The target was a MarR-family DNA-binding transcriptional regulator from Paenibacillus.

Target sequence: MPKQALPKSVYEQLAEFRYTLRKFIHFSECAAREMGLTPQQHQLLLAIQGYPGRDYATISELAERLQVTHHACVGLATRCGQSELVARRPNPDDARSVHLTLTPKGLELLERLSAVHLQQIQDLQLIMPSPPNA

Starting binder sequence: MDELFRAIAVAFEGMKRAARLLRRMIKEETDPDSLRFLQAVYAFILEVVDTMEGDLRVVGRLRARERAANGEPQ

Here is the predicted structure of the unmutated complex.
């Protein structure tokens, strides 16, 4: 026999949670655009500077982190480079690829956006759905 | 800033727990409408988790650089 649908209260909690997350995402996109970045450009800068253990990455690594195609990531990196937000440096381990880093301008913009995000995250009210038998 | 940063790191850990719980609920859900709804919430949580993780790394490195410049321990 099929399981019963989720209780109404679980739907209410998850809907409120999703609404809070949607507000955060929308705020993040608006803040980036006010600083002259598309949301995708912002996510690229964040993926570079927030890369685990270092502050540079290759196109392939960034495409994986962003869940986009290699081609899409190349285009995004090119646009960020045209805005002087990222720079390419030779990859000493593989001459056929490059390391992407943030310029001082790119780093400054990213640091301002990340600080705004951290303040916004404090306003999130996370209402976890109760486990079915908790 | 250190207190704000730490408070947000706690919130980040809570978001990761929420993601794990939702993943388990998705595996057990058989109602198609409930499943679609849970998957949509899960997708938003993952997006927020990725953004928070990135923000924490960026701000954490800035804090570490400022503390090192002021002679403070890490």
């Amino acid at each position: 026999m099929p399981k019963q649908a989720l209780p109404k209260s679980v739907y209410e909690q998850l809907a409120e949670f999703r609404y809070t997350l949607r507000k955060f995402i929308h705020f993040s996109e608006c803040a980036a655009r006010e600083m002259g970045l598309t949301p995708q450009q912002h996510q690229l800068l964040l993926a570079i500077q927030g890369y685990p253990g270092r502050d540079y990455a290759t196109i392939s690594e960034l495409a994986e982190r962003l869940q986009v195609t290699h081609h899409a990531c190349v285009g995004l990196a090119t646009r960020c480079g045209q805005s002087e937000l990222v720079a390419r440096r030779p990859n000493p381990d593989d001459a056929r690829s490059v390391h992407l880093t943030l310029t001082p301008k790119g780093l400054e913009l990213l640091e301002r956006l990340s600080a705004v995000h951290l303040q916004q995250i404090q306003d999130l009210q996370l209402i976890m759905p109760s486990p079915p038998n908790a | 800033m250190d207190e704000l940063f730490r408070a947000i790191a706690v919130a980040f850990e809570g978001m990761k727990r929420a993601a794990r719980l939702l993943r388990r609920m998705i595996k057990e859900e058989t109602d198609p409408d409930s499943l679609r709804f849970l998957q949509a919430v899960y997708a938003f949580i993952l997006e927020v988790v990725d953004t928070m993780e990135g923000d924490l790394r960026v701000v954490g490195r800035l804090r570490a650089r400022e503390r090192a410049a002021n002679g403070e321990p890490q």

All structures and changes in binding described here were predicted by computation, and none was checked by experiment.

## Round 1: L38D

The edit L38D, in the binder's second helix, lowered predicted affinity relative to the starting design, which served as the baseline. Leucine had rested against target L6, whereas the aspartate variant could not be placed on the target with confidence. A short, charged side chain was probably a poor partner for that nonpolar residue.

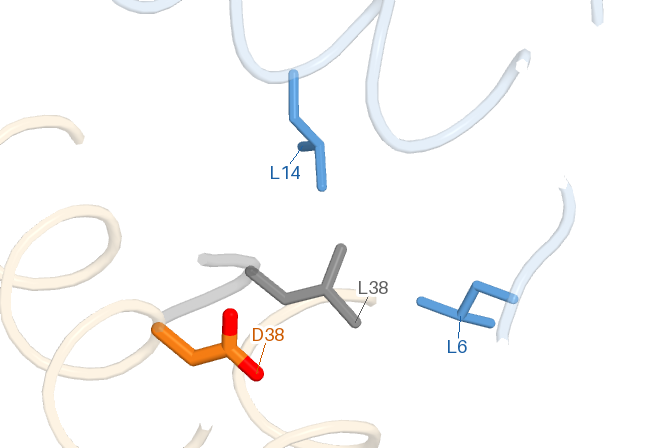
L38D beside target L6 and L14, with the old side chain in gray, the new one in orange and target residues in blue. In every panel, a dashed line is a polar contact in that particular model; the discussion ignores those that don't recur across predictions.

## Round 2: D55K

With D55K, farther along helix 2, the binder was predicted to bind more weakly. Its aspartate had hydrogen-bonded to target S114 and H117 and also touched L118. No reliable complex emerged with lysine, whose longer, positively charged side chain cannot accept hydrogen bonds and presumably could not take over this role.

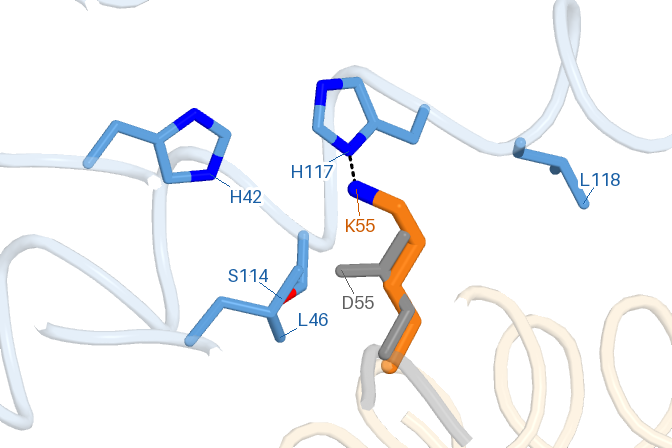
Binder edit D55K among target H42, L46, S114, H117 and L118.

## Round 3: V59W

Introducing V59W into helix 2 made the design less likely to bind, by the model. Valine had fitted against target S114 and L118, and with tryptophan the binding mode became uncertain. The indole ring may have needed more room than this site offered.

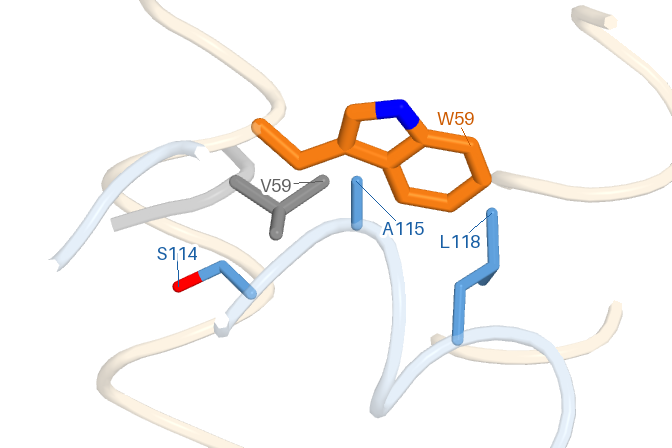
V59W next to target S114, A115 and L118.

## Round 4: D55M

The binder variant D55M ranked lower than the baseline and yielded no dependable bound structure. Methionine is neutral, so the positive charge of lysine was unlikely to be the whole explanation for round 2. Both edits removed the carboxylate that engaged target S114 and H117, a more plausible common cause.

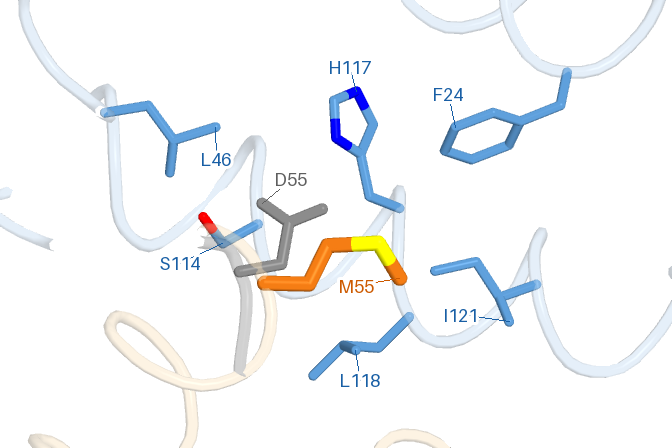
Binder edit D55M, superimposed on the baseline pose, near target S114, H117, L118 and I121.

## Round 5: E47F

Predicted affinity decreased with E47F in helix 2. Glutamate had lain against target I25, a nonpolar neighbour that might have been expected to suit phenylalanine. The variant had no well-defined placement, however, and the old contact did not explain the loss.

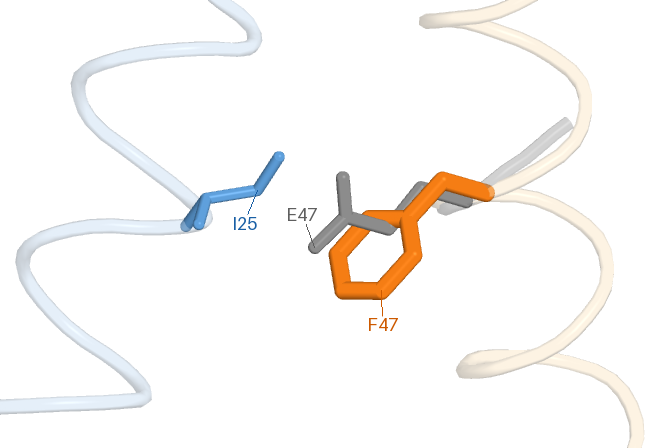
E47F alongside target I25.

## Round 6: D55I

A binder carrying D55I was predicted to bind more weakly, and its position on the target was unresolved. Isoleucine offered hydrophobic surface near target L118 but no side-chain hydrogen bonds for S114 or H117. Nonpolar packing apparently could not replace those polar interactions.

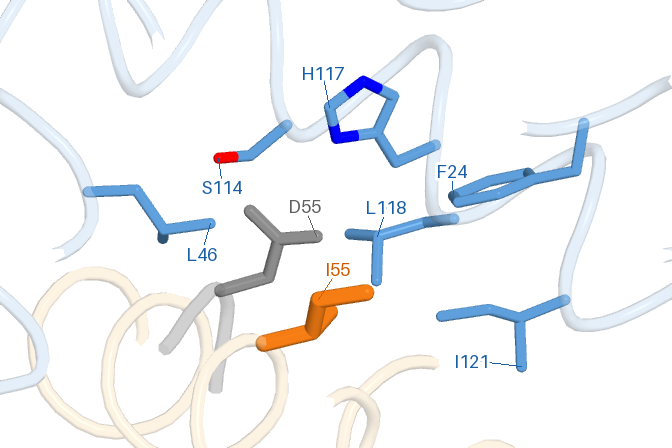
Binder edit D55I amid target F24, L46, S114, H117, L118 and I121.

## Round 7: D55T

The binder edit D55T ranked lower, leaving the starting design as the baseline. Threonine can form hydrogen bonds, yet it gave no trustworthy model of the complex. This suggested that polarity alone was insufficient, and that target S114 and H117 favored the reach, geometry or charge of aspartate.

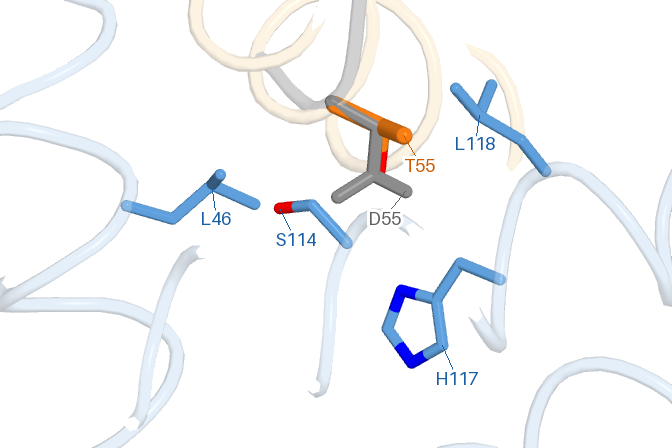
Binder edit D55T, overlaid on the baseline pose, with target L46, S114, H117 and L118.

## Round 8: F44D

With F44D, in the middle of helix 2, the design was predicted to bind far more tightly and became the new baseline. Phenylalanine had leaned on target R18 and R22. Aspartate formed salt bridges with those arginines and also touched target L21 and I25. Elsewhere, binder F37 gained contact with target L6, while binder V41 and D55 lost contact with target L14 and L118, respectively.

The bulky ring had probably been ill suited to this charged site. Because size and charge changed together, the round could not separate the benefit of removing the ring from that of adding salt bridges.

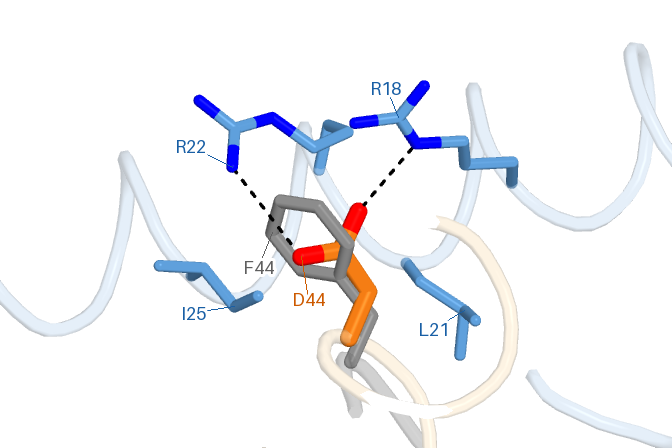
F44D facing target R18, L21, R22 and I25.

## Round 9: I45K

Adding I45K to the F44D baseline sharply decreased predicted affinity. This helix 2 isoleucine had nestled against target F17 and L21, and no credible bound arrangement was found with lysine. The likely cost was taking a charged group out of water to face a hydrophobic patch. Adjacent positions point in different directions around a helix, so a charge accepted at one can be costly at the next.

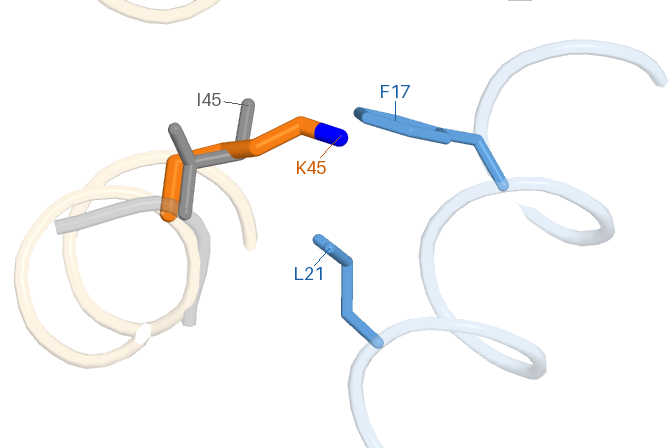
I45K, superimposed on the baseline pose, beside target F17 and L21.

## Round 10: R61M

The edit R61M, late in helix 2, left the design less likely to bind, by the model. Arginine had donated hydrogen bonds to the backbone of target Q49, Y51 and R54, whereas methionine only grazed target Q49, R54 and D55. Binder V58 also exchanged its contacts with target E111 and S114 for contact with L46, and binder R65 lost its salt bridge to target E111. Either the local loss or these wider shifts could have contributed.

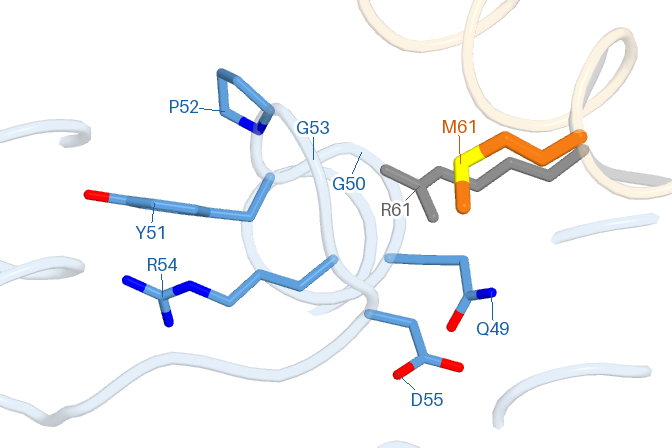
R61M beside the target segment from Q49 to D55.

## Round 11: R61N

Predicted affinity was essentially unchanged by R61N, and the baseline kept its arginine. Asparagine also gave up the backbone hydrogen bonds, retaining just a faint contact with target Q49. Those bonds therefore seemed dispensable. The penalty for methionine may instead have come from its nonpolar character or the accompanying shifts at binder V58 and R65.

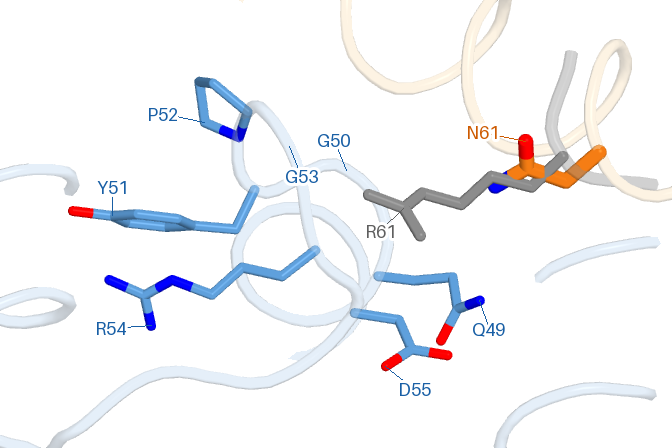
R61N near target Q49, G50, Y51 and R54.

## Round 12: I8Y

Predicted affinity increased with I8Y in helix 1, and the edit joined F44D in the baseline. Isoleucine had contacted target L118, I121 and Q122; tyrosine kept L118 and I121 and reached H117 in place of Q122. Binder F5 and A18 gained contacts with target L118 and F17, respectively, while binder L22 and M52 lost theirs with target L14 and I121. The broad aromatic ring may have covered this target helix more effectively, although the repacking elsewhere could also have helped.

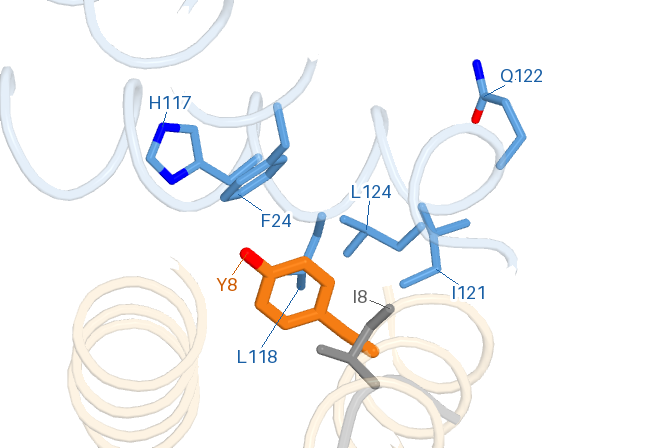
I8Y among target H117, L118, I121 and Q122.

## Round 13: D31S

The edit D31S, in the loop between the binder's helices, ranked about level with the new baseline and was not retained. Aspartate had sat against target Q4 and A5, while serine merely brushed K3, Q4 and A5. Packing against this loop near the target's N-terminus appeared to contribute little.

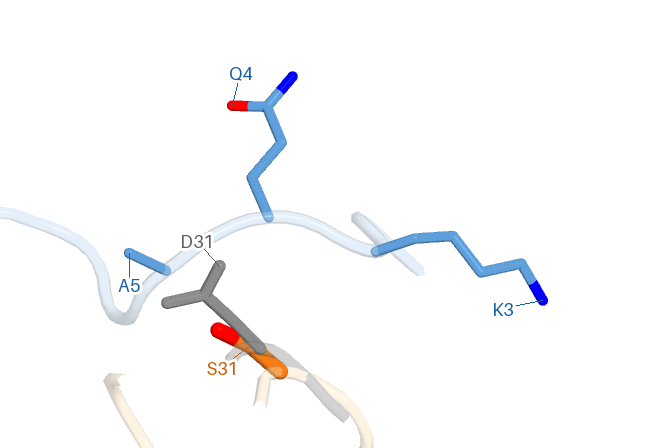
D31S near target K3, Q4 and A5.

## Round 14: D44P

With D44P, the design was about as likely to bind as the baseline, by the model, and aspartate was kept. Proline touched only target L21, giving up I25 and the salt bridges to R18 and R22. Binder V41 regained target L14, while binder D31 and R61 lost contact with target A5 and D55, respectively.

Proline is uncharged and usually strains a helix, yet it served about as well as aspartate. The gain in round 8 may thus have owed more to removing phenylalanine than to pairing charges.

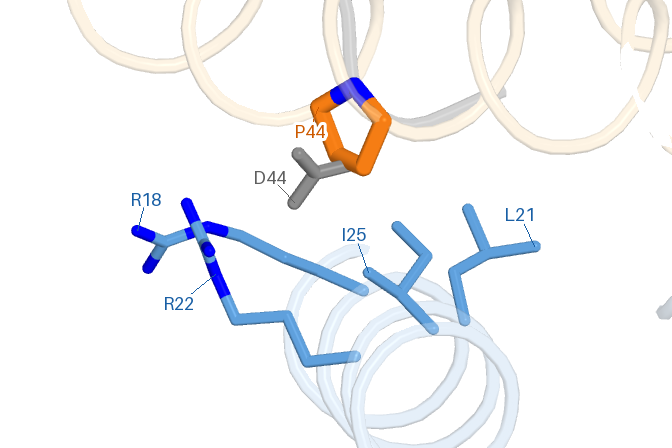
D44P opposite target R18, L21, R22 and I25.

## Round 15: V59I

The edit V59I made no appreciable difference to predicted affinity and was set aside. Isoleucine preserved valine's contacts with target S114 and L118 and added A115. Taken with round 3, this suggested room for an extra carbon atom but not for a large ring.

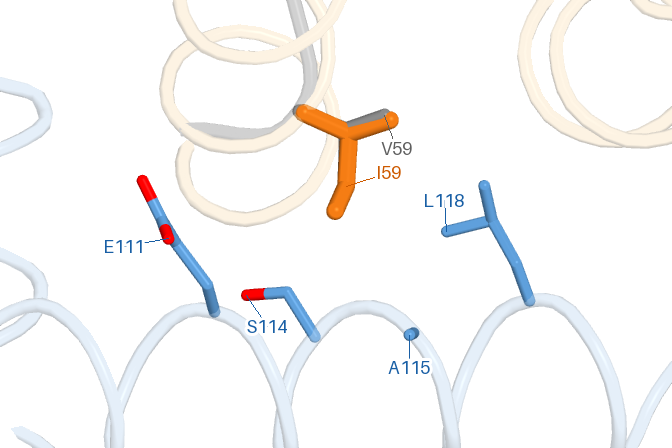
V59I with target E111, S114, A115 and L118.

## Round 16: L38Y

The L38Y variant was predicted to bind about as tightly as the baseline, so leucine stayed. Tyrosine maintained the contact with target L6 and extended to L14. Meanwhile, binder S34 lost its packing and backbone hydrogen bond with target L6, and binder D31 parted from target A5. These gains and losses may have cancelled. Unlike aspartate in round 1, tyrosine still supplied a sizeable nonpolar surface.

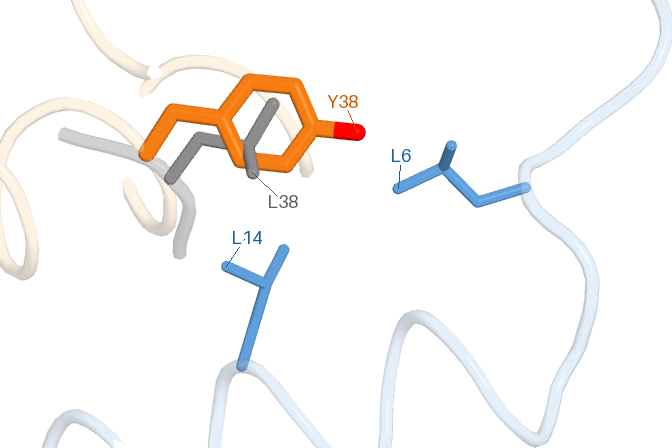
L38Y next to target L6 and L14.

## Round 17: A7Q

In helix 1, A7Q left the ranking essentially unchanged and was not carried forward. Alanine had made no consistent contact, and glutamine only skimmed target I121 and Q122, while binder R61 lost contact with target D55. The position probably lay too near the rim of the interface for this edit to matter.

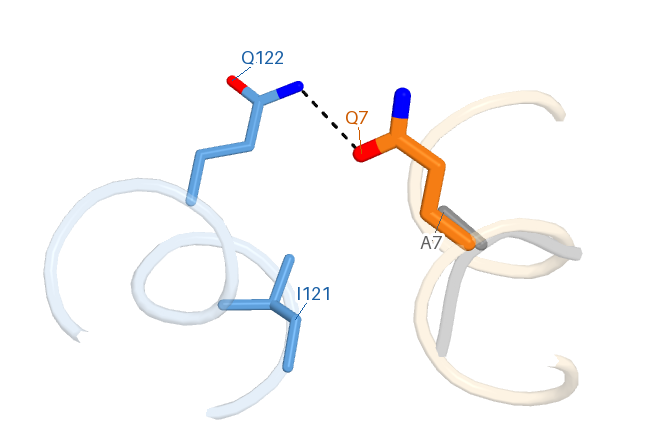
A7Q near target I121 and Q122.

## Round 18: M15F

Predicted affinity held roughly steady with M15F in helix 1, and methionine remained. Phenylalanine met the same target residues, F17 and L21. Either hydrophobic side chain seemed able to cover this patch, with no evident advantage from an aromatic ring.

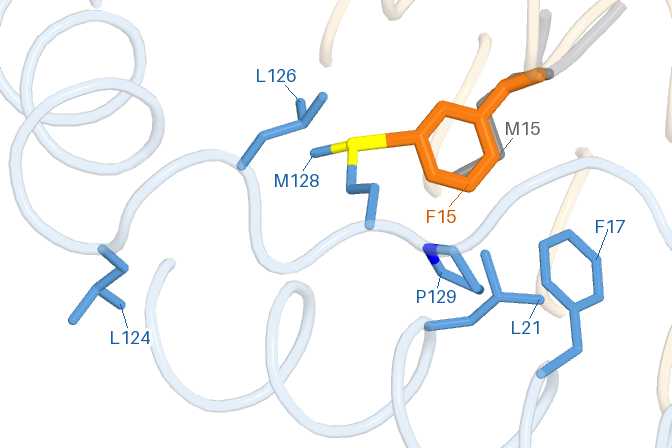
M15F beside target F17, L21, L124 and M128.

## The final design and the target's preferences

The best design carried F44D and I8Y and was predicted to bind far more tightly than the starting binder.

Final binder sequence: MDELFRAYAVAFEGMKRAARLLRRMIKEETDPDSLRFLQAVYADILEVVDTMEGDLRVVGRLRARERAANGEPQ

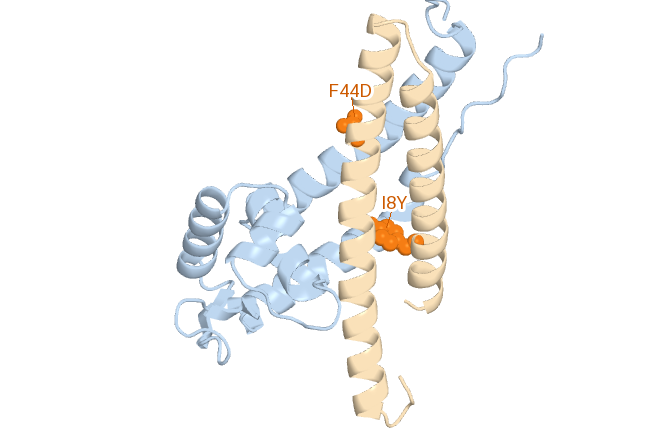
The whole final complex, with the target in pale blue, the binder in pale orange and the side chains from I8Y and F44D as orange spheres.

The predictions favored an interface carried mainly by helix 2 and supported by helix 1. Binder I45 and M15 supplied hydrophobic side chains for target F17 and L21, with phenylalanine also acceptable at position 15. Leucine or tyrosine suited position 38 against target L6, and tyrosine was preferred to isoleucine at position 8 against target H117, L118 and I121. Binder F37, V48 and V58 added nonpolar packing, and binder R65 paired with target E111, although these positions were never varied.

Among the polar sites, the predictions favored aspartate at binder position 55, hydrogen-bonded to target S114 and H117, over every replacement tried. They also favored a compact residue at 44, either aspartate or proline, and a polar one at 61, either arginine or asparagine. Valine or isoleucine fitted position 59. The features to avoid, by the model, were aspartate at 38 or lysine at 45 facing nonpolar target surface, large aromatic rings at 44, 47 or 59, methionine at 61, and loss of the binder's D55.